# Side-chain swaps in an antibody Fv against a protein adenylyltransferase

Target, a protein adenylyltransferase (possibly one domain of it): MIYTLDEIKEKTIPIAIKYGVSSMSLFGSYARGEATDESDVDLLINKGEIKGLIDFVDFIHDLEQSLKCNVDVVTTSSHNKKFLEKICKDEVLIYGR

Starting Fv: VH: QVQLQESGPGLVKPSETLSLTCTVSGFIVSKYQLHWVRQAPGKGLEWLGVILRKGLTYYNTPFTSRLTISVDTSKNQFSLKLSSVTAADTAVYYCARTDHNVISHWGQGTLVTVSS VL: EIVLTQSPDFQSVTPKEKVTITCRASQSVIDNLHWYQQKPDQSPKLLIKHATELVSGIPSRFSGSGSGTDFTLTINSLEAEDAATYYCQQTSKYPDTFGQGTKLEIK

A model of the two together, with the target as the first chain:
Amino acid sequence: MIYTLDEIKEKTIPIAIKYGVSSMSLFGSYARGEATDESDVDLLINKGEIKGLIDFVDFIHDLEQSLKCNVDVVTTSSHNKKFLEKICKDEVLIYGR
Amino acid sequence: QVQLQESGPGLVKPSETLSLTCTVSGFIVSKYQLHWVRQAPGKGLEWLGVILRKGLTYYNTPFTSRLTISVDTSKNQFSLKLSSVTAADTAVYYCARTDHNVISHWGQGTLVTVSS
Amino acid sequence: EIVLTQSPDFQSVTPKEKVTITCRASQSVIDNLHWYQQKPDQSPKLLIKHATELVSGIPSRFSGSGSGTDFTLTINSLEAEDAATYYCQQTSKYPDTFGQGTKLEIK
Repeated sequence: MIYTLDEIKEKTIPIAIKYGVSSMSLFGSYARGEATDESDVDLLINKGEIKGLIDFVDFIHDLEQSLKCNVDVVTTSSHNKKFLEKICKDEVLIYGR
Repeated sequence: QVQLQESGPGLVKPSETLSLTCTVSGFIVSKYQLHWVRQAPGKGLEWLGVILRKGLTYYNTPFTSRLTISVDTSKNQFSLKLSSVTAADTAVYYCARTDHNVISHWGQGTLVTVSS
Repeated sequence: EIVLTQSPDFQSVTPKEKVTITCRASQSVIDNLHWYQQKPDQSPKLLIKHATELVSGIPSRFSGSGSGTDFTLTINSLEAEDAATYYCQQTSKYPDTFGQGTKLEIK
């Protein structure tokens, strides 16, 4: 199944609110309009109130159960600045700020 | 063509560490969520834990102090270590892989007996 | 932890009859409930995912229904090869949990 942007928002924003995420953006193939039914959903987040690894695991799990597909999550605090610059070119803000 | 196979000692002494390896073919371990599940003889399935694509783990509550799941990307394998075993840990142990967030591929299972 | 309770524990059934197995969750799992078949000395085999989705290659006599807390696996015309133990599993919340199992035997 290939989601629209609105479907991704509907399924993911309540979860971002539940975990206190400050902002969330879509990147990767979904953000570029190139997604297939095998595509991961790629999210860039400001983790906000997510405090530890257990909360982060639970957050990813809830996203994957809601979307029925793999979800890759990158935080804005990542030290890989080249990667962050690359994904910011295509990112689509879906929640926050 | 996806295959998983458990290997390790079939007999482990009480108080020692049970150690198993899952050897896979047809996929790369770092690209999937990988699970361990066990089944005591004549009993039901018991979920032990998962290791996620980025190496984060979640262990079932009774096992949080004794269980370690890890991945060796260079060998394309993942493993289970269960410390301080007792006879209650005698079971068939399965390694497993998800598709679309659901376990869809299982190893053949390996019996581990905990006995003096 | 979400507890799954299956019913019945055992059922002796006649070929070609309809069989139903239920799974009740202690709290809502929405549709994150899956069904497995396990024959003696074999690994579990996925039949139904997300409550209702028949897995490719599984015979159409198998179907799943339900959402929330109450789920049913149905075998509409039992075959002899369907003698096995059946498990439900929830993946809504870690830790994942399984029901205790339902054993089907052929009369």

The site spans a helical stretch of the target from L53 to Q65, the K68–N70 loop, a strand around D72 and the nearby D37–D40 loop. Every structure and binding verdict here comes from computation, not measurement.

Binder residues are marked heavy or light; all others belong to the target. Numbering runs sequentially along each chain, without an antibody scheme. Each variant is made from, and compared with, the best design so far, called the template.

## 1. Light S92N

Would the light S92N variant outcompete the template for the target?

Result: Plausibly not; the predictions look evenly matched. In CDR-L3, serine only grazes H61, D62 and Q65, and asparagine does no more. Serine stays.

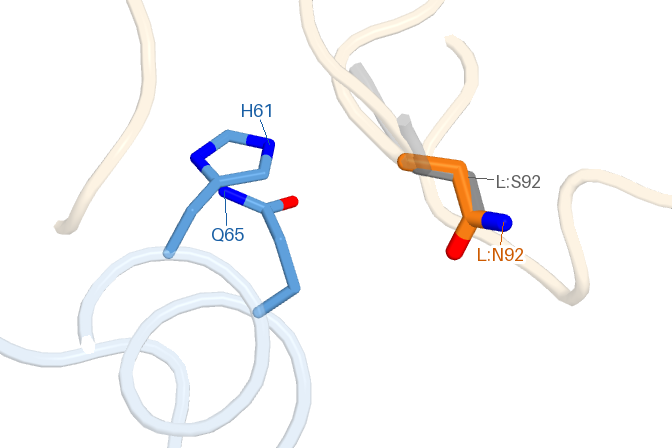
Light S92N near target H61 and Q65, with the old side chain gray, the new one orange and target residues blue. Throughout, dashed lines are the polar contacts of just the one model drawn; only those that persist from model to model count as bonds in the text.

## 2. Heavy L56K

Does heavy L56K undermine what the template already does well?

Result: Yes, it weakens predicted binding. This CDR-H2 leucine rests against L53, F56 and V57, a hydrophobic patch on the helix. The variant has no reliable pose, but a charged lysine probably suits that surface poorly.

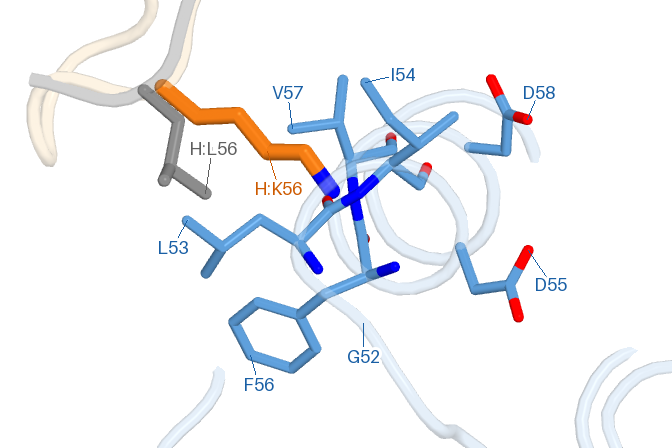
Heavy L56K laid onto the template's pose, with target residues G52 through D58.

## 3. Heavy L56S

If built, would the heavy L56S variant beat the template at binding?

Result: Probably not; it is predicted to fall short. Its placement is uncertain, though a small, polar serine seems unlikely to replace leucine's cover of L53, F56 and V57.

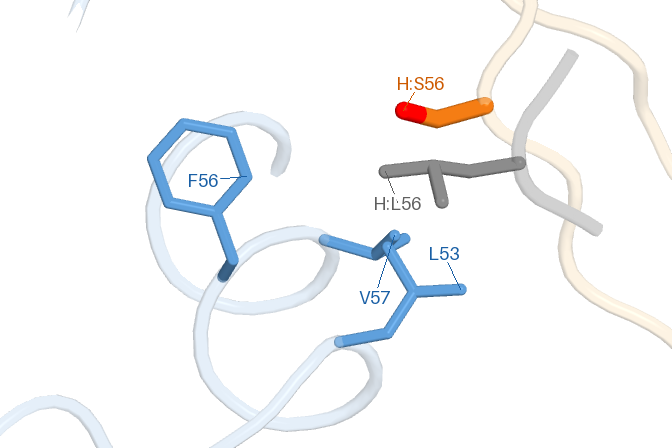
Heavy L56S with target L53, F56 and V57.

## 4. Light T91Q

Would the light T91Q variant outcompete the template?

Result: No, it is predicted to lose. This CDR-L3 threonine hydrogen-bonds to Q65 and, through its backbone, to H61. The variant cannot be placed with confidence; the longer glutamine may disturb the spacing those bonds need.

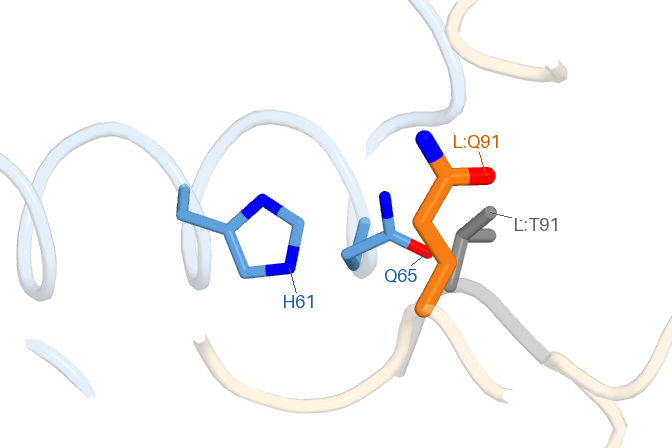
Light T91Q with target H61 and Q65.

## 5. Heavy N101V

Does heavy N101V undermine the template's hold on the target?

Result: No, it greatly improves predicted binding and becomes the template. In CDR-H3, asparagine lies against E64 and C69 and hydrogen-bonds to their backbones. Valine gives up those bonds and nestles among E64, K68 and C69, suggesting that compact nonpolar packing is worth more here. Even charged residues offer carbon-rich stems to pack against.

Other contacts shift too. Heavy Q33 gains a hydrogen bond to N70, while heavy R53 loses its own and trades a salt bridge with E64 for one with D40. Light N32 loses its hydrogen bond to K68.

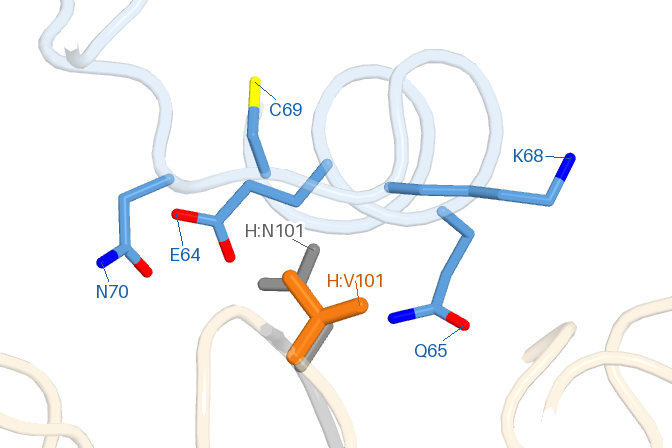
Heavy N101V with target E64, Q65, K68, C69 and N70.

## 6. Heavy L56D

If built, would the heavy L56D variant bind better than the template?

Result: Probably not; it is predicted to fall far short. No dependable pose emerges. Burying aspartate against L53, F56 and V57 would strip water from a charge without offering it a partner, a likely reason for the loss.

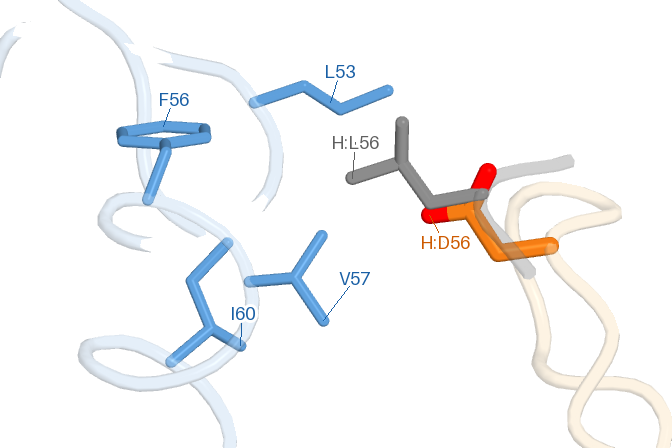
Heavy L56D with target L53, F56, V57 and I60.

## 7. Heavy V101Y

Would the heavy V101Y variant outcompete the template?

Result: No, it is predicted to lose by a wide margin. Its contacts are unresolved, but the space valine fills among E64, K68 and C69 may be too tight for an aromatic ring.

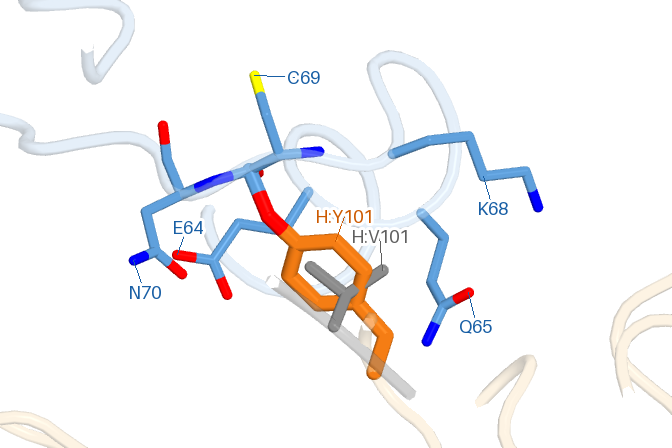
Heavy V101Y with target E64, Q65, K68, C69 and N70.

## 8. Light S92N

Does light S92N undermine the template that now carries heavy V101?

Result: No, it keeps pace in the predictions. Either residue again only brushes H61, D62 and Q65. Heavy L56 loses its contact with L53 at no evident cost, and the template stands.

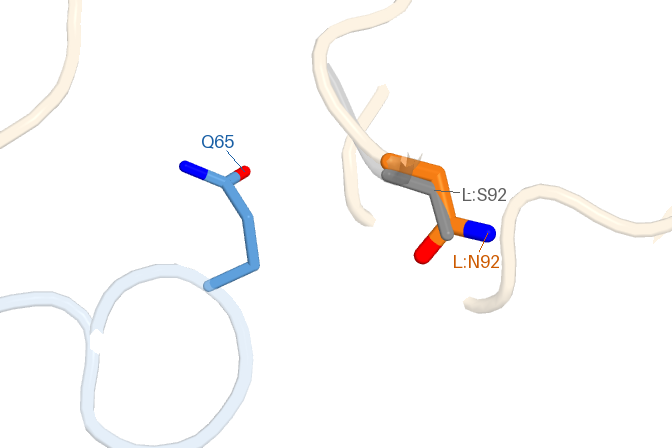
Light S92N with target Q65.

## 9. Heavy R53H

If built, would the heavy R53H variant beat the template?

Result: Probably not; its predicted binding is far worse. This CDR-H2 arginine forms salt bridges with D40 and D72 and leans on N70. The variant lacks a trustworthy pose; histidine's short, rigid ring may be unable to direct a hydrogen bond toward either aspartate.

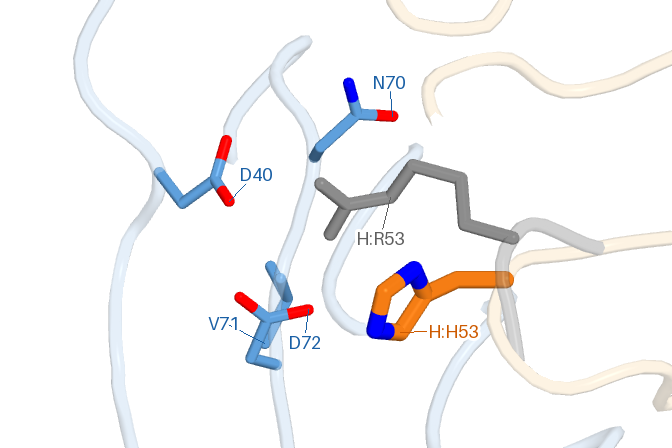
Heavy R53H laid onto the template's pose, with target D40, N70, V71 and D72.

## 10. Heavy L56K

Would heavy L56K, made on the current template, outcompete it?

Result: No, it is again predicted to lose. Where leucine covers L53, F56 and V57, lysine only skims V57. Light S92 gains a backbone hydrogen bond to H61, apparently too little to offset the lost packing.

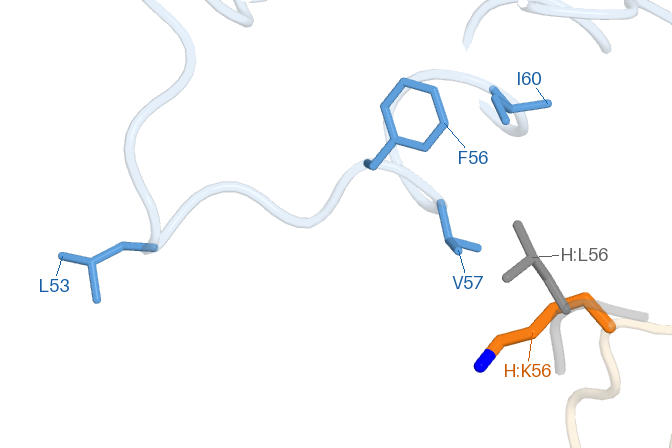
Heavy L56K with target L53, F56, V57 and I60.

## 11. Heavy H100K

Does heavy H100K undermine what the template does well?

Result: No, it is predicted to build on it, and the swap is kept. In CDR-H3, histidine sits against C69. Lysine preserves that contact and adds a hydrogen bond to the backbone of D37. Its long, flexible reach to a second loop plausibly explains the gain, which comes despite heavy L56 slipping off L53.

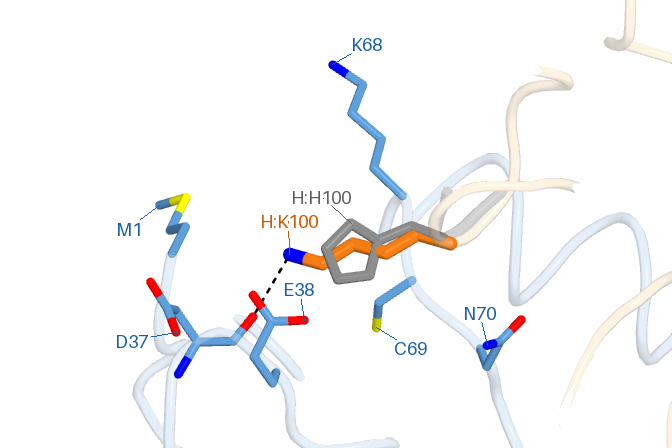
Heavy H100K with target residues including D37, E38, C69 and N70.

## 12. Heavy R53N

If built, would the heavy R53N variant beat the template?

Result: Probably not; they are predicted to be even, so arginine stays. Asparagine replaces both salt bridges and the N70 contact with a hydrogen bond to D72, while heavy L56 regains L53. On this template, at least, a well-placed polar group seems able to stand in for the positive charge.

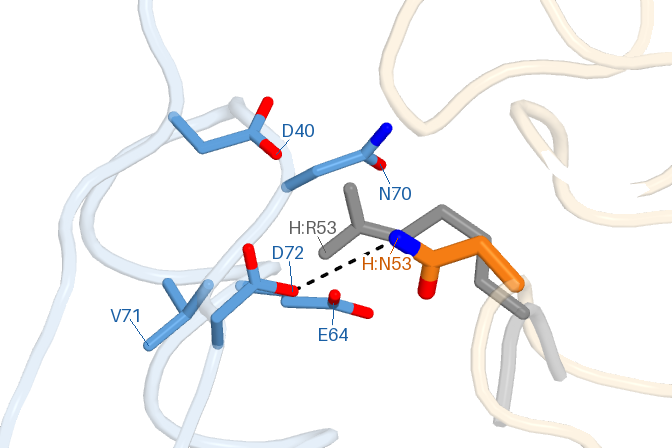
Heavy R53N with target D40, E64, N70, V71 and D72.

## 13. Light N32P

Would the light N32P variant outcompete the template?

Result: No, it is predicted to lose. The CDR-L1 asparagine now hardly reaches Q65, whereas proline presses against it, and light E53 gains a salt bridge with K68. These added contacts do not explain the loss; proline may strain the loop's backbone.

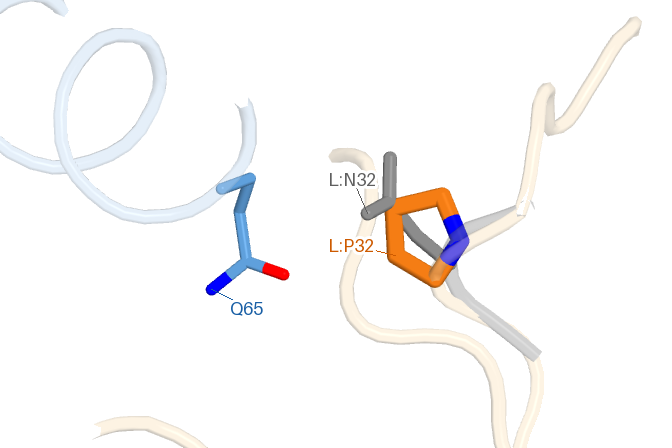
Light N32P with target Q65.

## 14. Heavy V101I

Does heavy V101I undermine the template's fit?

Result: No, predicted binding keeps pace. Isoleucine retains the contacts with E64, K68 and C69 and adds Q65, while heavy K100 settles against E38. The extra carbon appears to fit without clear benefit, so valine stays.

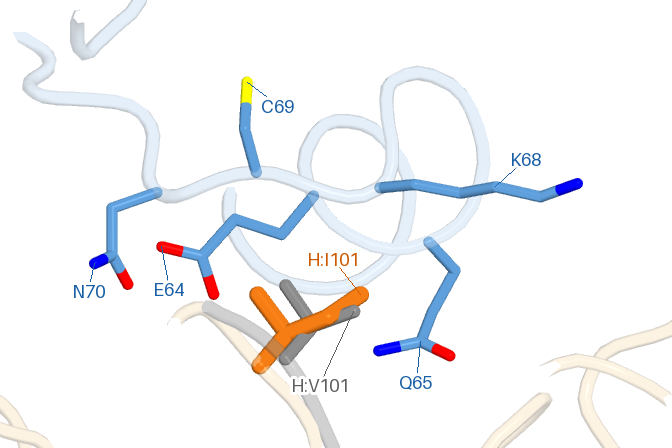
Heavy V101I with target E64, Q65, K68, C69 and N70.

## 15. Heavy S104A

If built, would the heavy S104A variant bind better than the template?

Result: Probably not; they are expected to tie. Neither residue at this CDR-H3 position makes lasting contact with the target, which probably explains the tie. Serine stays.

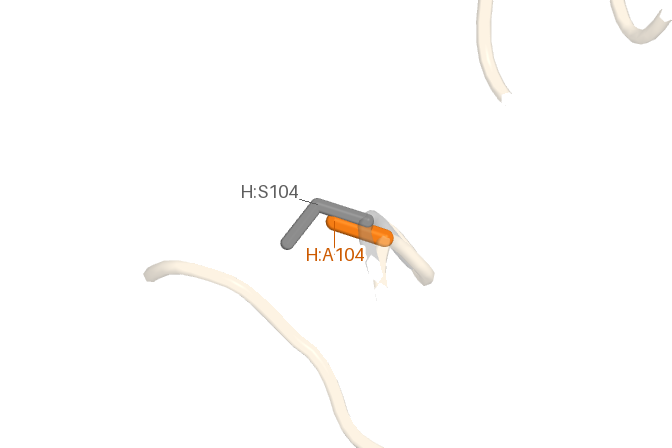
Heavy S104A, with no target residue close enough to draw.

## 16. Heavy Y58R

Would the heavy Y58R variant outcompete the template?

Result: Yes, the predictions suggest it would, and it becomes the template. This CDR-H2 tyrosine rests on V57. Arginine keeps that contact and adds a salt bridge with target D58. A hydrocarbon stem with a charged tip suits these nonpolar and acidic neighbors, apparently outweighing the loss of heavy Q33's hydrogen bond to N70.

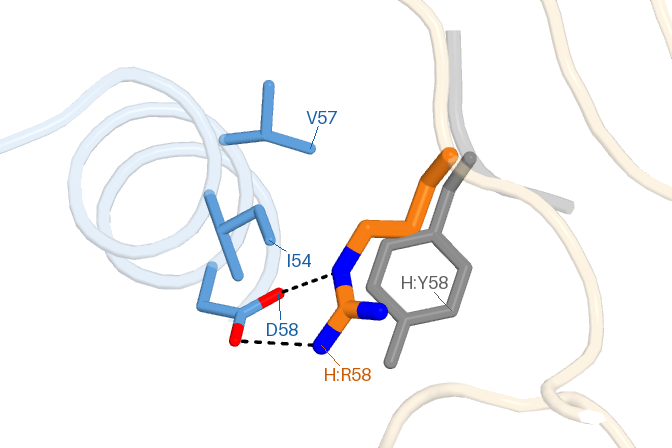
Heavy Y58R with target I54, V57 and D58.

## The best design

The best design carries heavy N101V, heavy H100K and heavy Y58R. It is predicted to bind far better than the starting Fv, with a confidently modelled interface.

Final Fv: VH: QVQLQESGPGLVKPSETLSLTCTVSGFIVSKYQLHWVRQAPGKGLEWLGVILRKGLTRYNTPFTSRLTISVDTSKNQFSLKLSSVTAADTAVYYCARTDKVVISHWGQGTLVTVSS VL: EIVLTQSPDFQSVTPKEKVTITCRASQSVIDNLHWYQQKPDQSPKLLIKHATELVSGIPSRFSGSGSGTDFTLTINSLEAEDAATYYCQQTSKYPDTFGQGTKLEIK

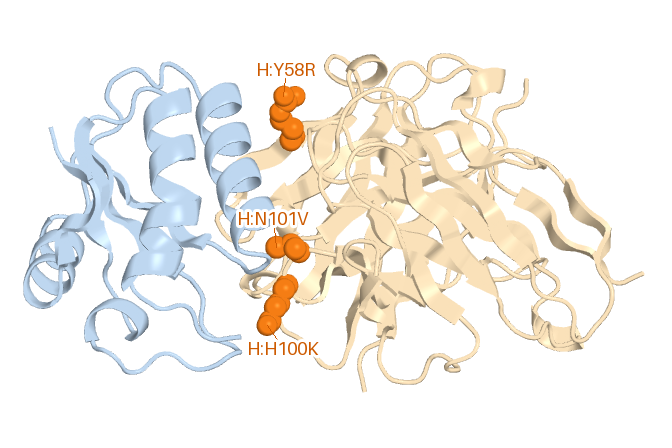
The whole final complex, with the target pale blue, the binder pale orange and side chains that differ from the start as orange spheres.

## What this target wants from a binder

Along the helix, the predictions favor hydrophobic leucine at heavy 56 against L53, F56 and V57, and arginine at heavy 58 to reach both V57 and target D58. In CDR-H3, they favor a branched nonpolar residue, valine or isoleucine, at heavy 101, and lysine at heavy 100 to reach the D37 backbone. Heavy 53 suits a polar partner for D72, either arginine or asparagine.

Light T91 and light Y94 engage H61, and also Q65 and V57 respectively. Heavy Q33 bonds to E64, heavy L52 meets V57, and light D31 and light H50 contact K68. Of these supporting positions, only light 91 is varied, so the others' preferences remain open.

The predictions disfavor charged or small polar residues at heavy 56, bulky tyrosine or polar asparagine at heavy 101, histidine at heavy 53, glutamine at light 91 and proline at light 32. The swaps at light 92 and heavy 104, which have little or no target contact, leave predicted binding about the same.